Designing a minibinder against a hemerythrin-like domain

A methionine at the start of a short, largely hydrophobic helix marked the site on this target, a hemerythrin-like domain-containing protein from the Terrabacteria group. The binder was a helical protein of 88 residues. All structures and outcomes below were computational predictions, and none was tested by experiment.

Target sequence: MEQATLGKALELEHRQIDGGIESYLAAADGEAADPAPLRTALAGLRRHIYLEEQFLFPPLQAAGLMGPIFVMLREHGALWRAMDAVEALPSSPLGTTAIRDACTALLALLDAHNSKEEPIIYTQADKVLDAAASAELLDFLAQGTVPDGWVCAAV

Starting binder sequence: MSRLEKAKKLLISFAKEYNYAEELIEDPEGYARFYFKDFSDEEIELVTELLRRIYEEAIGLEDAEEWIEKAEEIYDEYKEELEELENQ

Predicted complex (target, then binder):
């Protein structure tokens, strides 16, 4: 399996997560929206945050990327709390104002976060990580799981 | 690394990555303490003021070299005060 760049693989995962939440919102105007795509997107986002904090951010910090990584860690905390807010709501009925507001708030945070992360952090990832570190990260992308009970650094 | 060198690194790194300056300046104390835990409260107060001043004087510039030049200028202006705090 070959990737054009590690940054592009990470961006693709962003689009898959965004897409799951957006699809849920599009369906939630009706009463019978399936919650499974939302659950998958949220699990994917938690895993993506773990991947970044465990495998991506430490070598970038060691290479001197200080301010951007501090901001990303803080935003991961906000995203984590926003996901908790979504998951605290009843899974049925879907399409309530509360669920729509929580998902809309999560998407807004995610859009702001991704638009800063992709052009700066992911570009640096392609330059900084060596082949072994990149391979470990790509292996996690393909089949990794989050340790039970893990929470992001800023929560 | 001396605390003086840490202060300089923090200011220059802030300027170098100016695209994140707006977000960083919301919590400059958090930024400074996250990376350098050995700053005294007085060093934190000065460093955070210098970060705000760099931001205020460099905002609108779209060139990392101009931001870095501003940060170096401000660092040089306050270097002696930072050295005095380090020796307390």

That methionine was target Met66, followed along the helix by Gly67, Pro68, Phe70 and Val71, with Lys116 and Ile120 nearby. Each variant was compared with the parent sequence, meaning the best design up to that point. Mutations always refer to the binder.

1. Once Leu10Tyr, Asn19Asp and Tyr35Pro were introduced, the design became a far weaker predicted binder and could not be placed reliably on the target. Leu10 in helix 1 had only grazed target Met66, as Asn19 in helix 2 had target Ile120. Tyr35 in helix 3 had done more, lying against Met66 and hydrogen bonding to its backbone and to target Gln61. Proline cannot supply those bonds and disrupts helices, making it the likeliest culprit, although it was not tested alone.

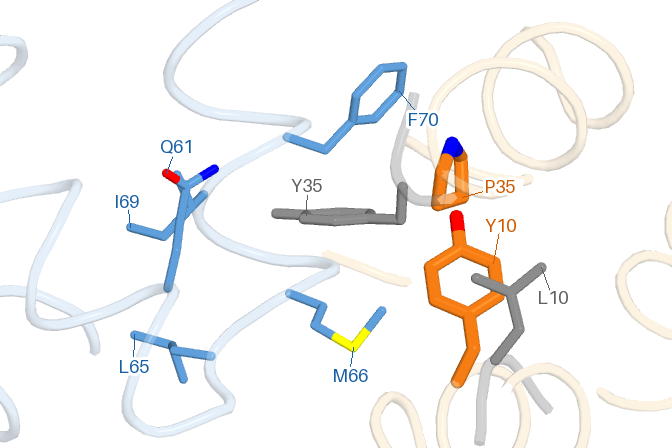
Tyr35Pro and Leu10Tyr laid onto the earlier pose near target Gln61, Met66 and Phe70, with old side chains gray, new ones orange and target residues blue. Throughout, dashed lines are the polar contacts of just the one model drawn; the text follows the consensus of the predictions, so the two can differ.

2. Tyr20Lys was predicted to be far worse, leaving no dependable binding geometry. In helix 2, Tyr20 had nestled among target Pro68, Val71, Met72, Lys116 and Ile120 and hydrogen bonded to the Lys116 backbone. A flexible lysine presumably could not replace the ring on this greasy surface, and it would bring a positive charge near Lys116.

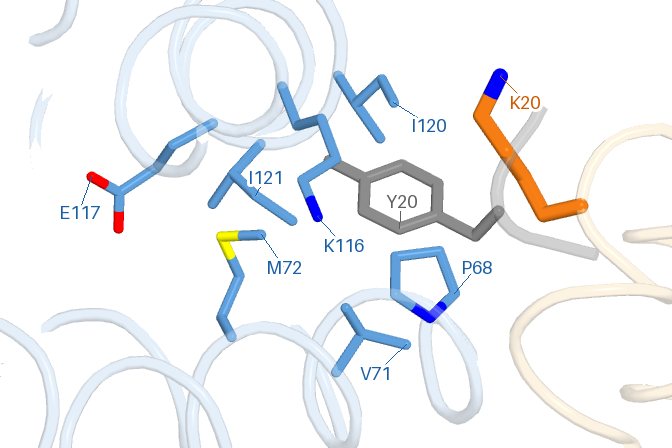
Tyr20Lys with target Pro68, Val71, Met72, Lys116 and Ile120.

3. Leu24Asn with Phe34Ile amounted to a predicted setback. Leu24 in helix 2 had covered target Gly67, Phe70 and Val71, and the polar asparagine lost Val71. In helix 3, Ile34 kept the phenylalanine's contacts with target Phe70 and Leu73 and added Ala153. Binder Ser13 and Glu17 gained contacts with Met66, but Glu17 left Pro68, and Tyr20 lost Val71 and its backbone hydrogen bond. Poorer coverage of the hydrophobic helix may explain the result, with either mutation contributing.

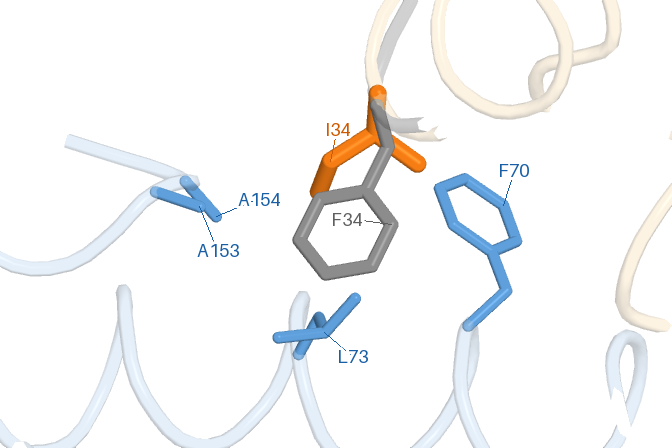
Phe34Ile with target Phe70, Leu73 and Ala153, the old binder laid onto the new pose.

4. As a result of Glu23Asp, predicted affinity rose greatly, and this variant became the parent sequence. Like the glutamate, Asp23 in helix 2 touched target Val71, made a backbone hydrogen bond with Arg74 and formed a salt bridge with Lys116. It no longer packed against Lys116, and it sat near the like charge of target Glu75. The shorter side chain may have held the salt bridge with less freedom of movement, but the contacts did not explain so large a gain.

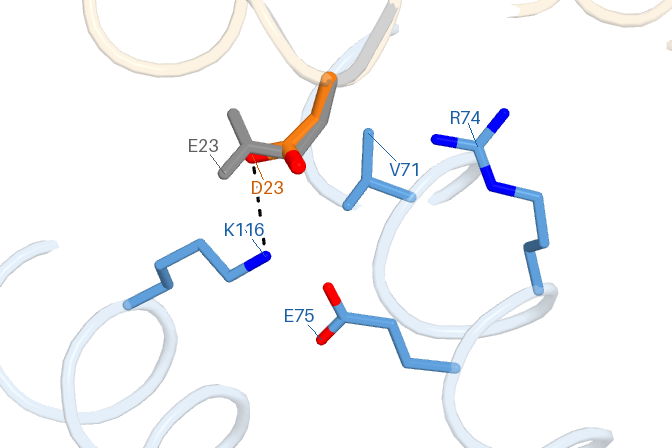
Glu23Asp with target Val71, Arg74, Glu75 and Lys116.

5. The predicted binding call for Leu24Gln with Asp27His was a large loss, with no trustworthy complex. Asp27, in a loop, had only brushed target Phe70 and Arg74, whereas Leu24 had lain across Gly67, Phe70 and Val71. As in variant 3, a polar amide at position 24 accompanied a decline, suggesting that this patch preferred a hydrocarbon side chain. Removing a negative charge near Arg74 could also have hurt.

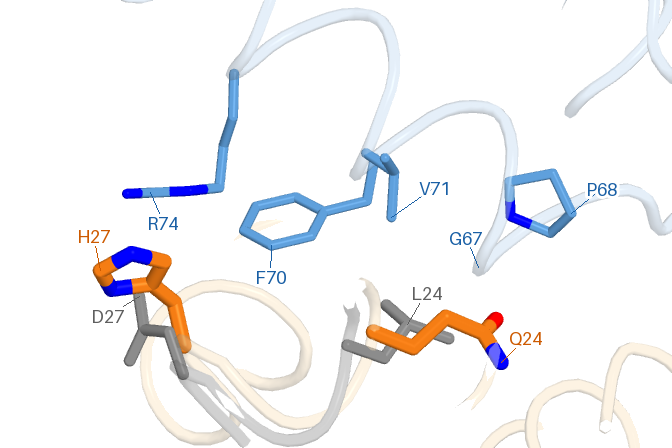
Leu24Gln and Asp27His with target Gly67, Phe70, Val71 and Arg74.

6. Tyr20Arg, Leu24Phe and Phe34Asn together seemed to diminish predicted affinity sharply, and the binder's placement became uncertain. Arginine repeated the exchange of Tyr20 for a positive charge, which had been damaging with lysine. Asparagine removed the ring that lay on target Phe70 and Leu73, and phenylalanine may have been too bulky over Gly67. With these changes combined, little could be concluded about Phe24 itself.

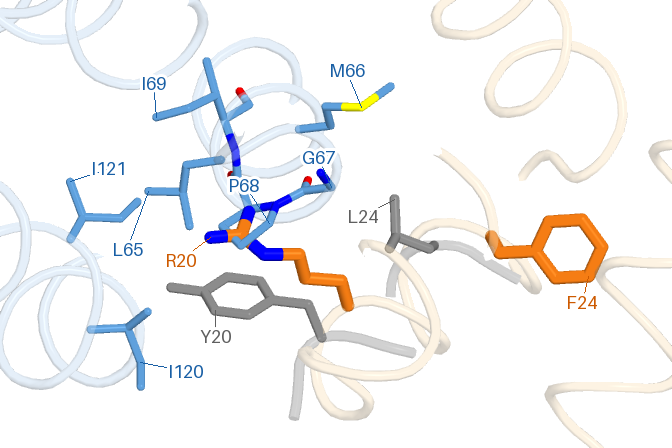
Tyr20Arg and Leu24Phe laid onto the earlier pose near target Gly67, Pro68, Ile120 and Ile121.

7. Once Glu17Phe and Phe34Tyr were introduced, the design became a tighter predicted binder and the new parent sequence. Phe17, in a loop, met the same target Leu65 and Pro68 as the glutamate had, but a nonpolar ring probably suited them better. Tyr34 stayed on target Phe70 and Leu73 and added a hydrogen bond to Gln61. Elsewhere, binder Ser13 hydrogen bonded to the backbone of Gly64 and Met66, Tyr20 reached Ile121, and Leu24 lost Val71. This comparison could not divide the credit between the mutations.

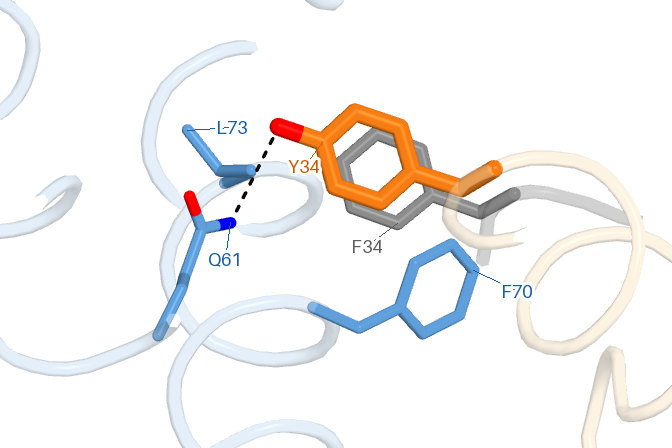
Phe34Tyr with target Gln61, Phe70 and Leu73.

8. Tyr31Phe with Glu49Lys made no appreciable difference to predicted binding, so the parent sequence stood. In helix 3, Phe31 rested on target Met66, Gly67 and Phe70 just as the tyrosine had. Binder Leu24 gained packing against Phe70 and Val71, while Tyr20 lost Met72. Position 49 in helix 4 made no lasting contact with the target, whichever charge it carried.

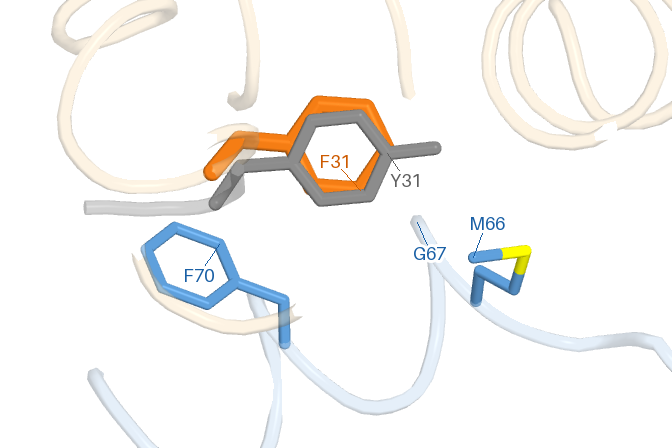
Tyr31Phe with target Met66, Gly67 and Phe70.

9. Lys9Arg amounted to a neutral change in the prediction and was not kept. Both side chains reached from helix 1 to lie against target Met66. Each has a long aliphatic stalk beneath its positive charge, which was probably all this contact required.

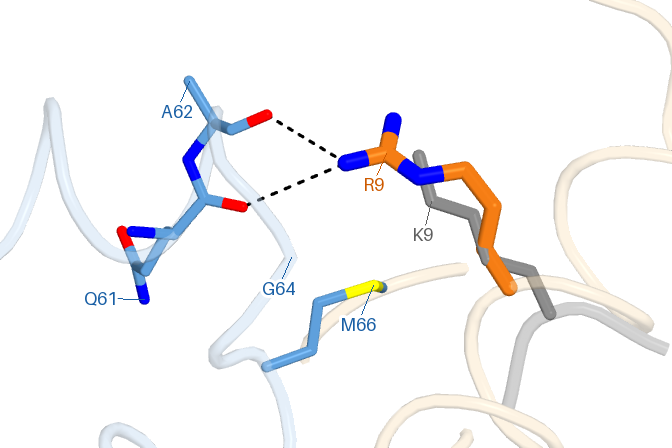
Lys9Arg with target Gln61, Ala62, Gly64 and Met66.

10. As a result of Tyr31Phe alone, predicted affinity was neither gained nor lost, and the parent sequence remained. The ring again covered target Met66, Gly67 and Phe70, and the shifts at binder Leu24 and Tyr20 seen in variant 8 recurred. The hydroxyl therefore appeared dispensable, as might be expected against such nonpolar neighbors.

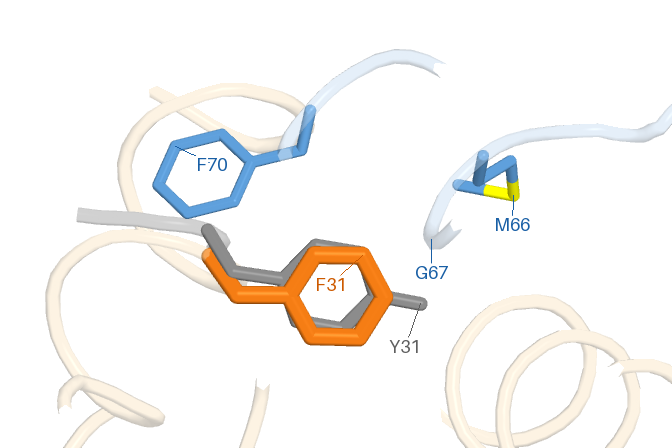
Tyr31Phe with target Met66, Gly67 and Phe70.

11. The predicted binding call for Ile68Val was no change, and the mutation was left behind. Binder position 68, in helix 5, had no persistent contact with the target before or after. Trimming one methyl group away from the interface apparently mattered little.

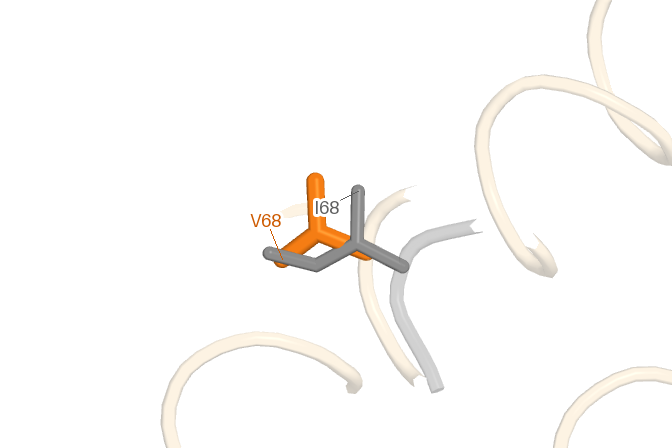
Ile68Val, with no target residue close enough to be drawn.

12. Asp23Asn, Glu26Leu and Tyr34Trp seemed to reduce predicted affinity severely, and no convincing docked arrangement emerged. Asparagine lacks the charge that had paired Asp23 with target Lys116. Leucine replaced an acid in helix 2 that had only skimmed target Arg74. Tryptophan put a larger ring against target Phe70 and Leu73 and removed the hydroxyl that bonded to Gln61. Loss of the salt bridge was a plausible cause, but crowding at position 34 could not be excluded.

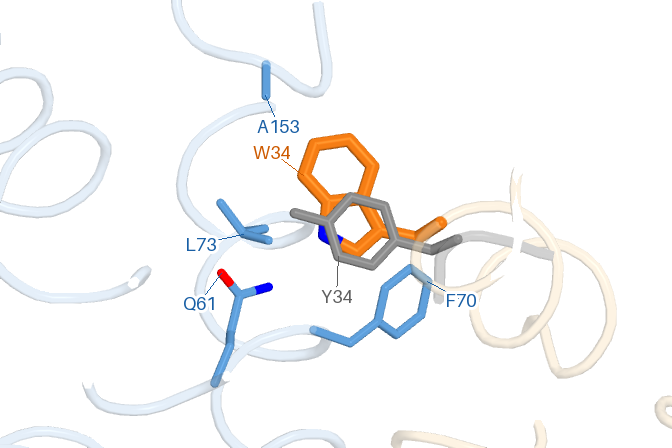
Tyr34Trp with target Gln61, Phe70, Leu73 and Ala153.

13. Once Asn19Gln, Tyr31Phe and Thr48Val were introduced, the design became a tighter predicted binder, and all three were carried forward. Gln19 lay against target Ile120, as the asparagine had in the parent sequence. Phe31 kept the tyrosine's contacts, and position 48 in helix 4 still made no steady ones. Binder Phe17 gained Gln124 and Leu24 gained Phe70 and Val71, while packing was lost between Tyr20 and Met72, Tyr35 and Gln61, and Phe36 and Met66. Because Tyr31Phe alone had been neutral, the benefit probably involved Gln19, Val48 or the combination, though the contacts did not settle it.

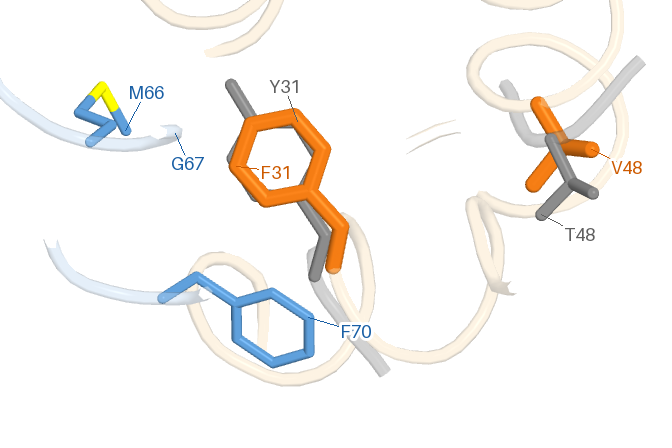
Tyr31Phe and Thr48Val with target Met66, Gly67 and Phe70.

14. Tyr34Phe made no real difference to predicted binding, so Tyr34 stayed. The ring still lay on target Phe70 and Leu73, but the hydrogen bond to Gln61 disappeared. That bond was apparently worth little here, which suggested, without proving, that Glu17Phe had supplied most of the gain in variant 7.

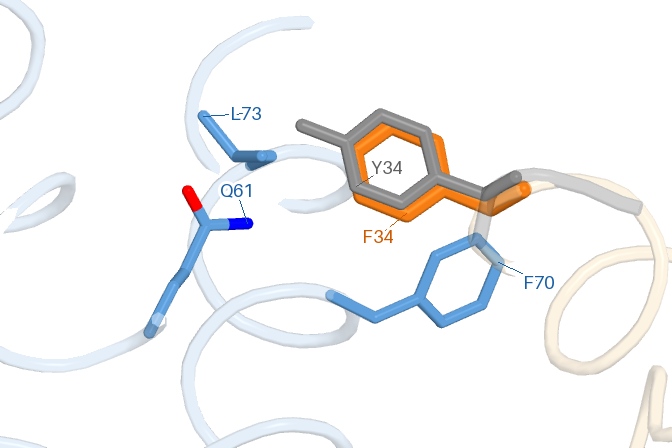
Tyr34Phe with target Gln61, Phe70 and Leu73.

15. Gln19Asn, Phe31Leu and Tyr35Arg amounted to a large predicted setback and were discarded. Asn19 made only glancing contact with target Ile120. Leu31 kept Phe70 but lost Met66 and Gly67, and Arg35 still touched Met66 but lost the hydrogen bonds to its backbone and to Gln61. Binder Ser13 also let go of Met66, and Tyr20 of Ile121. The unraveling around Met66 suggested that one or both rings had been holding this region together.

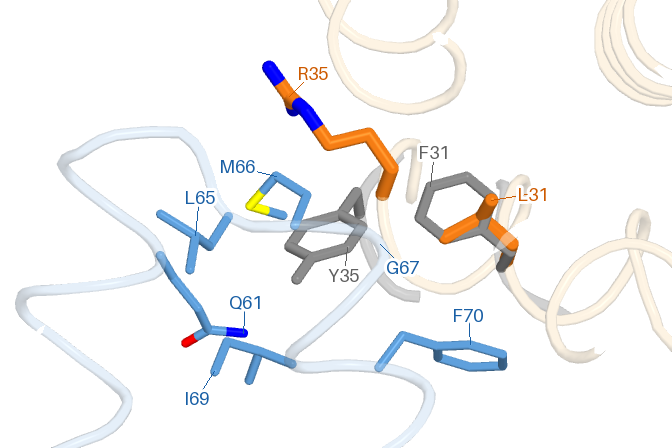
Tyr35Arg and Phe31Leu with target Gln61, Met66, Gly67 and Phe70.

The best design overall was variant 13, which carried Glu17Phe, Asn19Gln, Glu23Asp, Tyr31Phe, Phe34Tyr and Thr48Val. It was predicted to bind far better than the starting design, and its interface was modelled with confidence.

Final binder sequence: MSRLEKAKKLLISFAKFYQYAEDLIEDPEGFARYYFKDFSDEEIELVVELLRRIYEEAIGLEDAEEWIEKAEEIYDEYKEELEELENQ

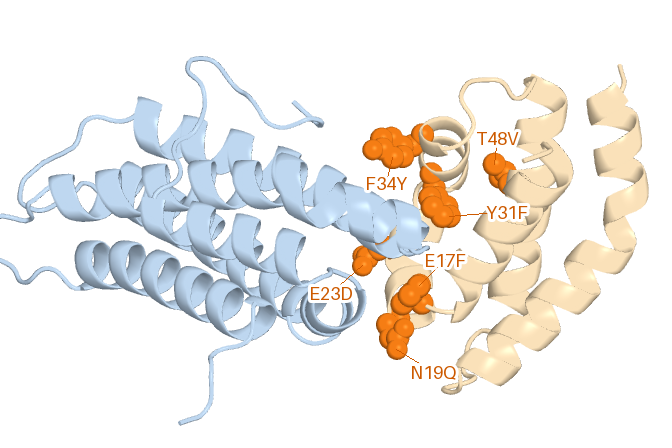
The whole final complex, with the target pale blue, the binder pale orange and side chains that differ from the start as orange spheres.

For this target, the predictions favored aromatic rings around the hydrophobic helix. Binder Tyr20 lay between target Pro68, Val71 and Ile120 and bonded to the Lys116 backbone, while Phe17 covered Leu65 and Pro68. Phenylalanine or tyrosine served at position 31, over Met66 and Gly67, and at position 34, over Phe70 and Leu73. Tyr35 and Ser13 supplied hydrogen bonds to the backbone at Met66, and Leu24 covered Gly67, Phe70 and Val71. At the charged edge, the short acid Asp23 was clearly preferred to glutamate opposite target Lys116. Position 9 accepted lysine or arginine, and the best design had glutamine at 19 against target Ile120.

The predictions argued most directly against replacing Tyr20 with a positive residue. On the weaker evidence of combined mutations, they also disfavored polar amides at 24, loss of the charge at 23, leucine at 31, asparagine, isoleucine or tryptophan at 34, and proline or arginine at 35.